# Fitting an antibody to a loop and strands on THEM4

How does an antibody grip a surface where greasy and charged groups lie side by side? This site on the acyl-coenzyme A thioesterase THEM4 from Sulfobacillus combines a largely polar loop with strands bearing leucines, isoleucine and glutamates. Covering hydrocarbon generally helps a binder, but burying a polar group strips away water that the interface must compensate for.

Target sequence: MDEWQNNPCFICGNQNDQGMHVHFTYLPQEHLVQAEVVVTESWQGFKGIVHGGIIAGLLDDAMWHILWNETHVVSMTADLRVRYRKPLYINTPLLVIGKLVESTRRLMRAQAFIEQNQEVMASSEGTFLPAKGLHE

Starting antibody Fv: VH: QVQLVQSGAEVKKPGASVKVSCKAFGYDFIKFAIHWVRQAPGQGLEWVGWIFPRLGLTNYAQKFQGRVTMTRDTSISTAYMELSRLRSDDTAVYYCAREKAFLPDSGGLAYWGQGTMVTVSS VL: DIQMTQSPSSVSASVGDRVTIACRASQSVRNYLNWYQQRPGKAPQLLIYAASNLHSGVPSRFSGSGSGTDFTLTINSLQPEDFATYYCQQYRYLPSTFGGGTKLEIK

Here is the predicted structure of the unmutated complex.
């Protein structure tokens, strides 16, 4: 059962009928989150290719989920850097992995990766800040 | 019927390398990390690291960084741990282990190989 | 690294006794704490995961409790097969670390 409350996120929200409904699984021994996703035509950029903004959204959400699972602190993205290495294809399984880098009282840092066909297609780094009041 | 079967005992001289194998049965090998844990004779358990087979991602305890390499061959469902520049204090039984199935709050290492004794002596 | 301190290092007990084994973490590991049993010459076997959850097939005489820094494994009504070494493991922080072990011997 997901410890995080139901949310309206277009990536992972179960209350968003227009969203992707991505499910992130926490791997506590490995300190990772992962999700297997098939991106449909609704989210393409060029024909057959996942939109770069959707790739960024998947990476950002993976980083948020690892930070949440490791710290139980609600946070907001302050900085996001994405490296687009190769095109990601729609209707083909991909794996998103989120990884903790650093957690302090004032900021948190994470990394995320997307794999397709056993090759890393995109990677990211992010800086996140605690978001007081969002849980209250 | 998850099962992990390791390669046989090894005797090595200081300065050599050893490569231990761990063959997985009864589950989808790429979906779970393989952890390596060692135990020196008469001593406790010491975590060495893990490999996540799907991407070959690894994480090593700092103590072993630069001497340990974990790899896998997904075509035969086998993980490997190689330890180089062996010293006498690397003498230990080396275990591979896998976490239990996905469950909330899961994280226990439920499946263990039989262990591989590595003896380093001059 | 998180230091895991087990006490006692050994204990002698009789069949039927109740035994408790303590494990203390150098900082909070929340409930990310496992207990293992290891018989001589055998691989470790998982008993308790996430501090208090009994692994499938483990007898109900075993129980775990605690959170944060202080954890306890309890064995009610010891049986002959329970004489072994017991280890705790924290997995909240990398590297994952084990306690030094508690050897349970027959009195």
């Amino acid at each position: 059962m997901d410890e995080w409350q139901n949310n309206p996120c277009f990536i992972c929200g179960n209350q968003n009928d227009q969203g992707m409904h991505v499910h992130f699984t926490y791997l506590p021994q490995e300190h990772l989150v992962q999700a297997e996703v098939v991106v449909t035509e609704s989210w393409q950029g060029f024909k057959g290719i996942v939109h770069g903004g959707i790739i960024a959204g998947l990476l950002d959400d993976a980083m948020w989920h690892i930070l949440w699972n490791e710290t139980h602190v609600v946070s907001m993205t302050a900085d996001l850097r994405v490296r687009y290495r190769k095109p990601l294809y729609i209707n083909t399984p991909l794996l998103v992995i989120g990884k903790l880098v650093e957690s302090t009282r004032r900021l948190m840092r994470a990394q995320a990766f997307i794999e397709q066909n056993q090759e890393v297609m995109a990677s990211s780094e992010g800086t996140f800040l605690p978001a007081k009041g969002l849980h209250e | 019927q998850v099962q992990l079967v390791q390669s046989g005992a090894e005797v090595k001289k200081p300065g050599a390398s050893v490569k231990v194998s761990c063959k997985a049965f009864g589950y989808d090998f790429i979906k779970f990390a393989i952890h390596w844990v060692r135990q020196a004779p008469g001593q406790g358990l010491e975590w060495v690291g893990w490999i996540f087979p799907r991407l070959g991602l690894t994480n090593y305890a700092q103590k072993f960084q630069g001497r340990v390499t974990m790899t896998r061959d997904t075509s035969i469902s086998t993980a490997y741990m190689e330890l180089s520049r062996l010293r006498s204090d690397d003498t230990a039984v080396y275990y591979c282990a896998r976490e239990k199935a996905f469950l909330p709050d899961s994280g226990g290492l439920a499946y263990w190989g039989q262990g591989t004794m590595v003896t380093v002596s001059s | 690294d998180i230091q895991m301190t087990q006490s006692p290092s050994s204990v002698s007990a009789s069949v039927g006794d109740r035994v408790t084994i303590a494990c203390r973490a150098s900082q909070s590991v929340r409930n990310y704490l496992n207990w293992y049993q290891q018989r001589p010459g055998k691989a470790p076997q998982l008993l308790i995961y996430a501090a208090s959850n009994l692994h499938s097939g483990v007898p109900s005489r075993f129980s775990g409790s605690g959170s944060g820094t202080d954890f306890t494994l309890t064995i009610n009504s010891l049986q002959p097969e329970d004489f072994a070494t017991y280890y705790c493991q924290q997995y909240r922080y990398l590297p994952s670390t084990f306690g030094g072990g508690t050897k349970l011997e027959i009195k």

All structures here were modelled, and every verdict on binding came from a predicted score for the interface, not a measurement. Residues are numbered sequentially along each chain, without an antibody numbering scheme, and the antibody's are marked heavy or light.

In the starting model, both chains gathered around the target's P28, Q29 and E30 loop, while heavy CDR-H2 reached the strands carrying target L95, I97 and E115.

## 1. Light Y91F

Light Y91F, in CDR-L3, reduced predicted binding relative to the start. The tyrosine had rested against target P28 and Q29 and made a backbone hydrogen bond to target H31. With phenylalanine, the complex could not be modelled reliably. Only a hydroxyl was removed, and the old contacts did not explain why it mattered. Tyrosine stayed.

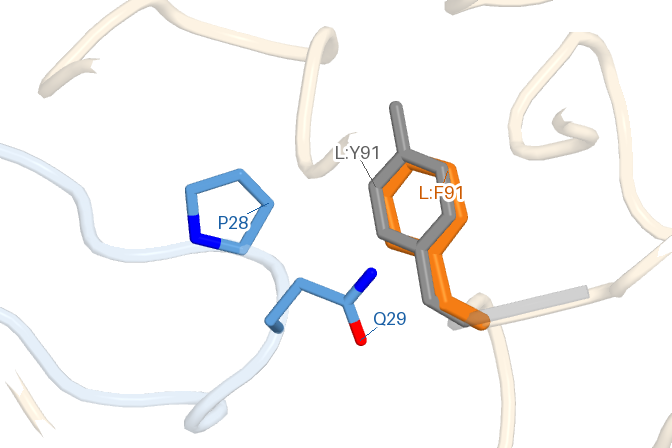
Light Y91F beside target P28 and Q29, with the old side chain in gray, the new one in orange and target residues in blue. Here and below, any dashes link polar atoms that lie close in one sampled model; the description keeps to bonds found in a majority of the models.

## 2. Heavy L55I/L103S

Heavy L55I/L103S scored above the start and became the best design so far. In CDR-H2, isoleucine kept the leucine's contacts with target I97 and E115 and added V120, suggesting that its branching suited the strand surface. At heavy 103, in CDR-H3, neither residue touched the target consistently. Elsewhere, heavy L57 met target L32, and light Q89 gained a hydrogen bond to target Q29. Both mutations were carried forward, though this step could not divide the credit.

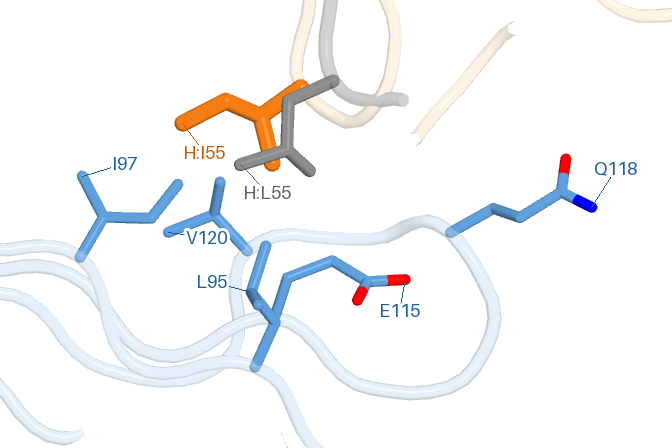
Heavy L55I among target L95, I97, E115, Q118 and V120.

## 3. Heavy R54F/F102Y

Heavy R54F/F102Y was computed to be strongly unfavorable and was dropped. Heavy R54, in CDR-H2, had formed salt bridges with target E36 and E115, while heavy F102, in CDR-H3, lay against target T25, L27 and Q34. Removing a positive charge beside two carboxylates was a plausible cost, but the variant gave no trustworthy binding geometry, and the tyrosine could also have contributed.

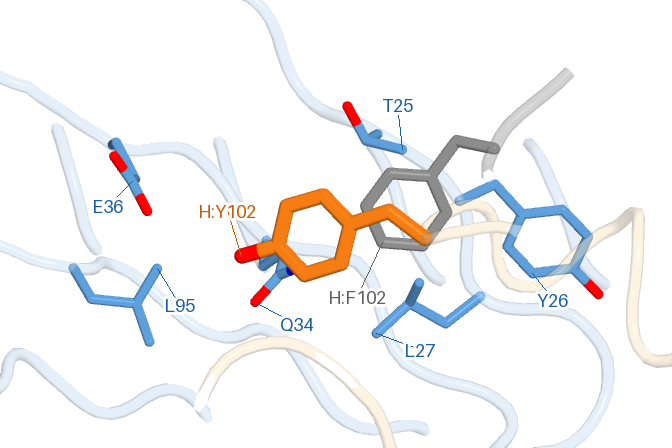
Heavy F102Y, laid onto the earlier design's pose, near target T25, Y26, L27, Q34, E36 and L95.

## 4. Heavy L109V/light L94A

Predicted binding was reduced by heavy L109V/light L94A, so both leucines remained. Heavy L109 in CDR-H3 had pressed against target Q29, and light L94 in CDR-L3 against target H31. Their shorter replacements hardly reached those partners. Target Q29 also lost its contact with heavy H35 and its hydrogen bond to light Q89, so the pair appeared to loosen the fit around the loop.

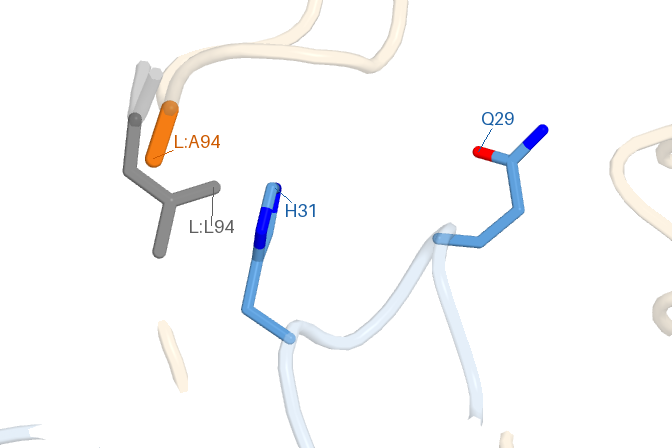
Light L94A with target Q29 and H31.

## 5. Heavy F102L

Heavy F102L greatly improved predicted binding and joined the best design so far. Where phenylalanine had touched target T25, L27 and Q34, leucine held only L27. Heavy P104 now met target Y26 and light Y32 met target P28, although heavy K31 lost a salt bridge to target E36 and heavy L57 left target L32. The smaller, more flexible side chain may have let neighboring residues settle against the target while preserving a hydrophobic contact.

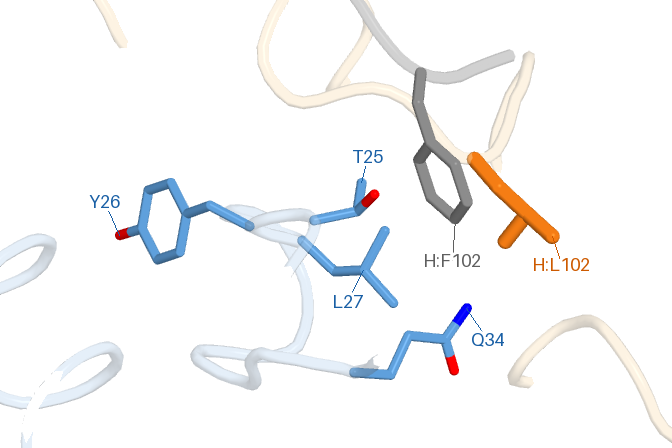
Heavy F102L next to target T25, Y26, L27 and Q34.

## 6. Heavy K31Y

Heavy K31Y, in CDR-H1, scored far below the best design so far and was set aside. Lysine and tyrosine each only grazed target E36, but contacts disappeared between heavy L109 and target Q29 and between light Y32 and target P28. Lysine may have offered longer-range attraction to the glutamate, though the local contacts did not account for so large a drop.

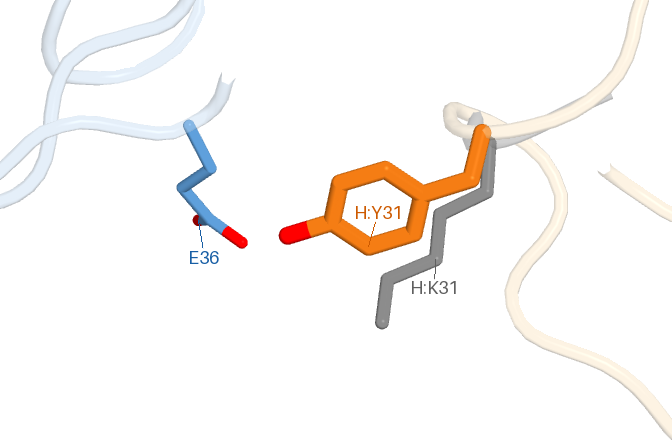
Heavy K31Y near target E36.

## 7. Heavy G108Y/light Y91H

Together, heavy G108Y/light Y91H sharply reduced predicted binding, and neither was kept. At heavy 108, in CDR-H3, tyrosine merely brushed target Q29, as glycine had. Light H91 retained the contact with target Q29 and the backbone hydrogen bond to target H31, but both it and light Y32 lost target P28. Heavy I30 gained a contact with target Q118. Uncovering the proline, crowding the glycine's position, or both could have been responsible.

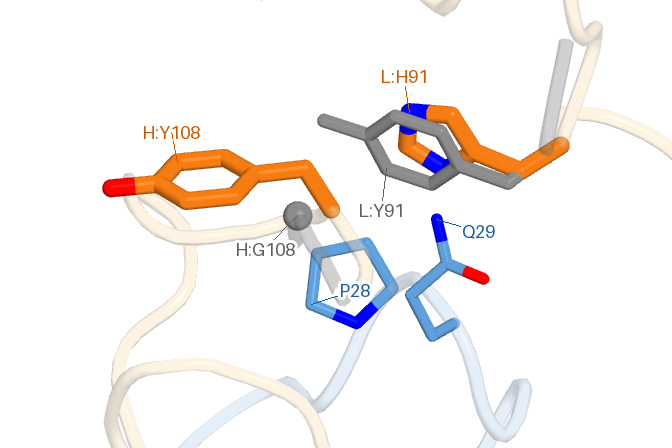
Light Y91H and heavy G108Y around target P28 and Q29.

## 8. Heavy L102I/light R92Y

The pair heavy L102I/light R92Y was computed to be unfavorable and went no further. Isoleucine still touched target L27, and heavy L57 regained target L32. In CDR-L3, arginine had skimmed target H31 and E70, whereas tyrosine skimmed only H31. Altered branching or the loss of charge near a glutamate might have mattered, but the contacts singled out neither.

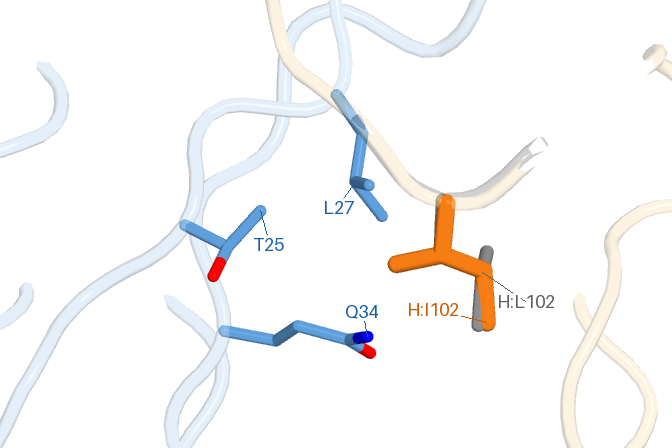
Heavy L102I with target T25, L27 and Q34.

## 9. Heavy L102W

With heavy L102W, the design scored far below the best so far. Tryptophan gave up leucine's contact with target L27 and scarcely reached T25. Heavy P104 came away from target Y26, although heavy L57 picked up target L32. As with phenylalanine, a bulky ring seemed to keep this stretch of CDR-H3 from seating, and leucine was retained.

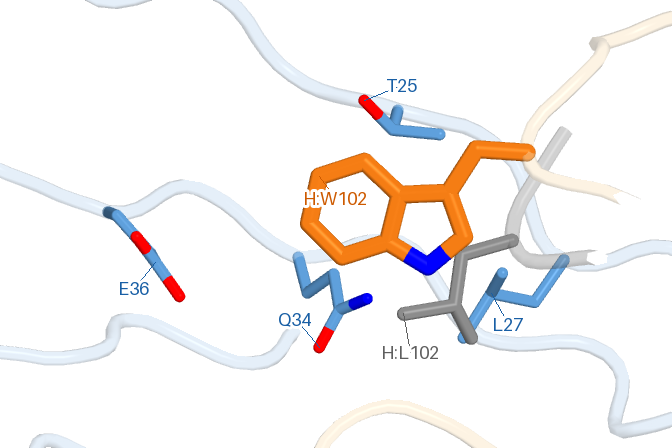
Heavy L102W alongside target T25, L27, Q34 and E36.

## 10. Heavy L102Q/light R30S

Heavy L102Q/light R30S left predicted binding essentially unchanged and was not adopted. Glutamine lay against target L27 as leucine had, hinting that size mattered more here than strict hydrophobicity. In CDR-L1, serine lost the arginine's hydrogen bonds to target H72 and the backbone of target N69. Meanwhile, light R92 gained a salt bridge to target E70 and a hydrogen bond to its backbone, so one arginine may have compensated for the other.

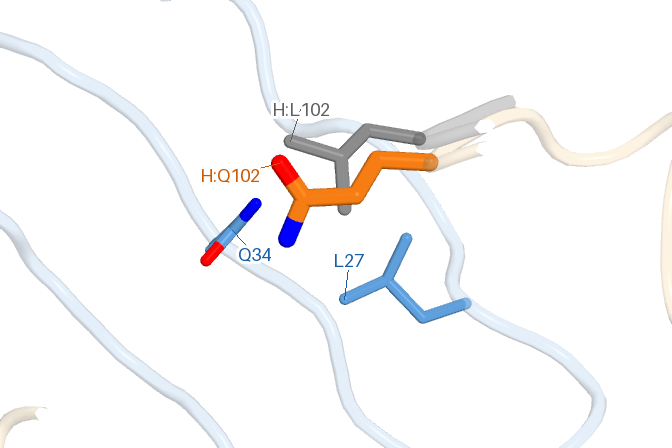
Heavy L102Q beside target L27 and Q34.

## 11. Heavy G108Y/light L94S

Predicted binding was greatly reduced with heavy G108Y/light L94S, and the pair was discarded. Tyrosine again made only glancing contact with target Q29, which also lost heavy L109. Serine gave up most of the leucine's contact with target H31. A second large loss involving heavy G108Y cast suspicion on that mutation without isolating it.

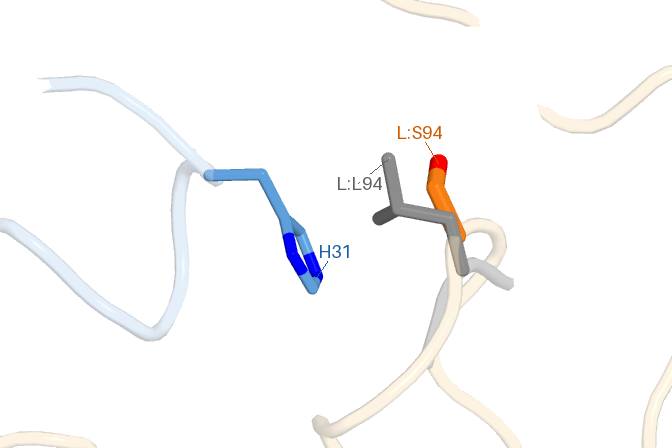
Light L94S near target H31.

## 12. Heavy S103L

Heavy S103L, a return to the starting residue, was computed to be highly unfavorable. Serine had lightly touched target Y26, L27 and P28, while leucine found no lasting partner. Heavy P104 lost target Y26 and heavy L109 lost target Q29, though heavy L57 gained target L32. Serine was kept, and its value probably lay in allowing a CDR-H3 shape that brought its neighbors into contact.

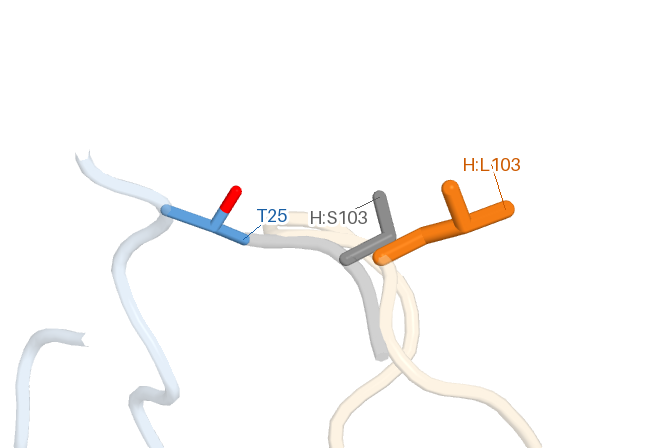
Heavy S103L with target T25.

## 13. Light L94S

On its own, light L94S scored about level with the best design so far, which kept its leucine. The contact with target H31 faded as in step 11, apparently at little cost. That pointed to heavy G108Y, alone or in combination, as the source of that step's loss. Glycine may have provided room or backbone flexibility that tyrosine could not.

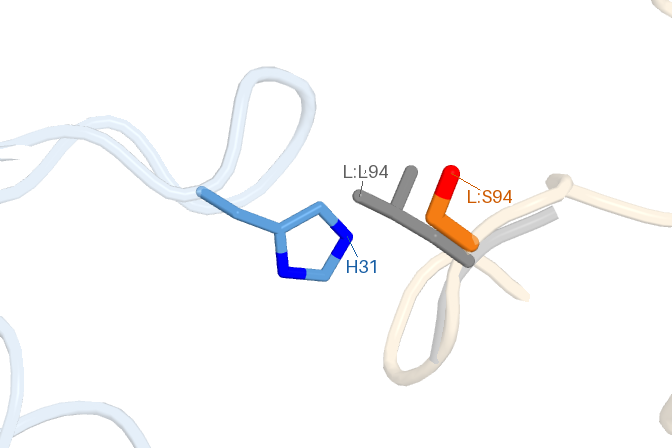
The single mutation light L94S beside target H31.

## 14. Heavy P104V

Heavy P104V, in CDR-H3, reduced predicted binding, so proline stayed. Its ring had leaned on target Y26, whereas valine made no persistent contact. Heavy L102 also lost target L27, light Y32 lost target P28, and heavy L57 traded target K99 for L32. Proline restricts the backbone and sits well against aromatic rings, and both properties may have helped here.

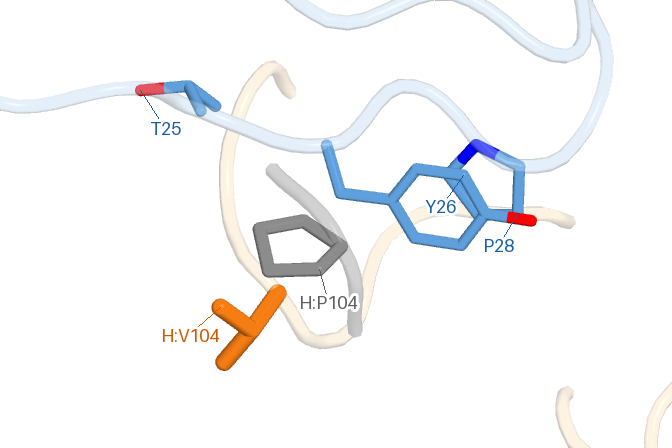
Heavy P104V near target T25, Y26 and P28.

## 15. Heavy E99I

Predicted binding improved with heavy E99I, and the mutation was kept. The CDR-H3 glutamate had placed its negative charge close to target E30. Isoleucine instead nestled against target Q29 and E30, probably relieving repulsion while filling space. Target E30 also gained packing from heavy H35 and a hydrogen bond from heavy W50 to its backbone. Heavy T58 added a backbone hydrogen bond to target K99, while heavy R54 lost its salt bridge to target E36.

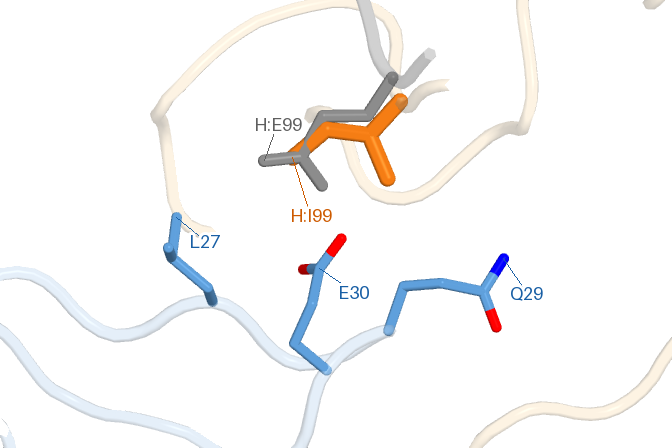
Heavy E99I among target L27, Q29 and E30.

## What the target wants from a binder

The best design overall carried heavy L55I/E99I/F102L/L103S. It scored far above the start, with a confidently predicted interface.

Final sequence: VH: QVQLVQSGAEVKKPGASVKVSCKAFGYDFIKFAIHWVRQAPGQGLEWVGWIFPRIGLTNYAQKFQGRVTMTRDTSISTAYMELSRLRSDDTAVYYCARIKALSPDSGGLAYWGQGTMVTVSS VL: DIQMTQSPSSVSASVGDRVTIACRASQSVRNYLNWYQQRPGKAPQLLIYAASNLHSGVPSRFSGSGSGTDFTLTINSLQPEDFATYYCQQYRYLPSTFGGGTKLEIK

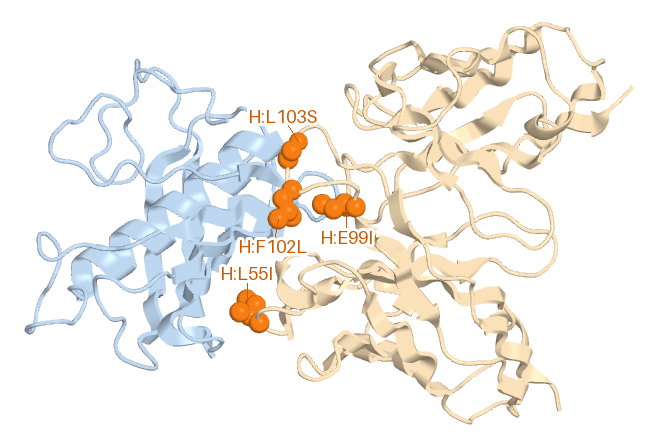
The whole final complex, with the target in pale blue, the antibody in pale orange and side chains that differ from the start as orange spheres.

The predictions favored a close enclosure of the target loop, with partners for its polar groups. Light Y32 and Y91 covered target P28. Heavy L109 lay against target Q29, which hydrogen-bonded to light Q89 and the heavy G107 backbone. Around target E30, heavy H35 and W50 supplied hydrogen bonds, and uncharged isoleucine was preferred to glutamate at heavy 99.

Along the strands, the models favored a medium-sized, nonaromatic side chain at heavy 102 against target L27, followed by a small serine at heavy 103 and a proline against target Y26. Heavy F52, I55 and L57 covered the hydrophobic patch of target L95, I97, F113 and V120, with heavy R54 pairing with target E115. Light 94 was more forgiving and accepted serine.

The predictions argued against a negative charge beside target E30, aromatic bulk at heavy 31, 102 and probably 108, leucine at heavy 103, and the replacements tried for heavy P104 and light Y91. On this surface, a side chain's own contacts often seemed to count for less than how well it let its neighbors fit.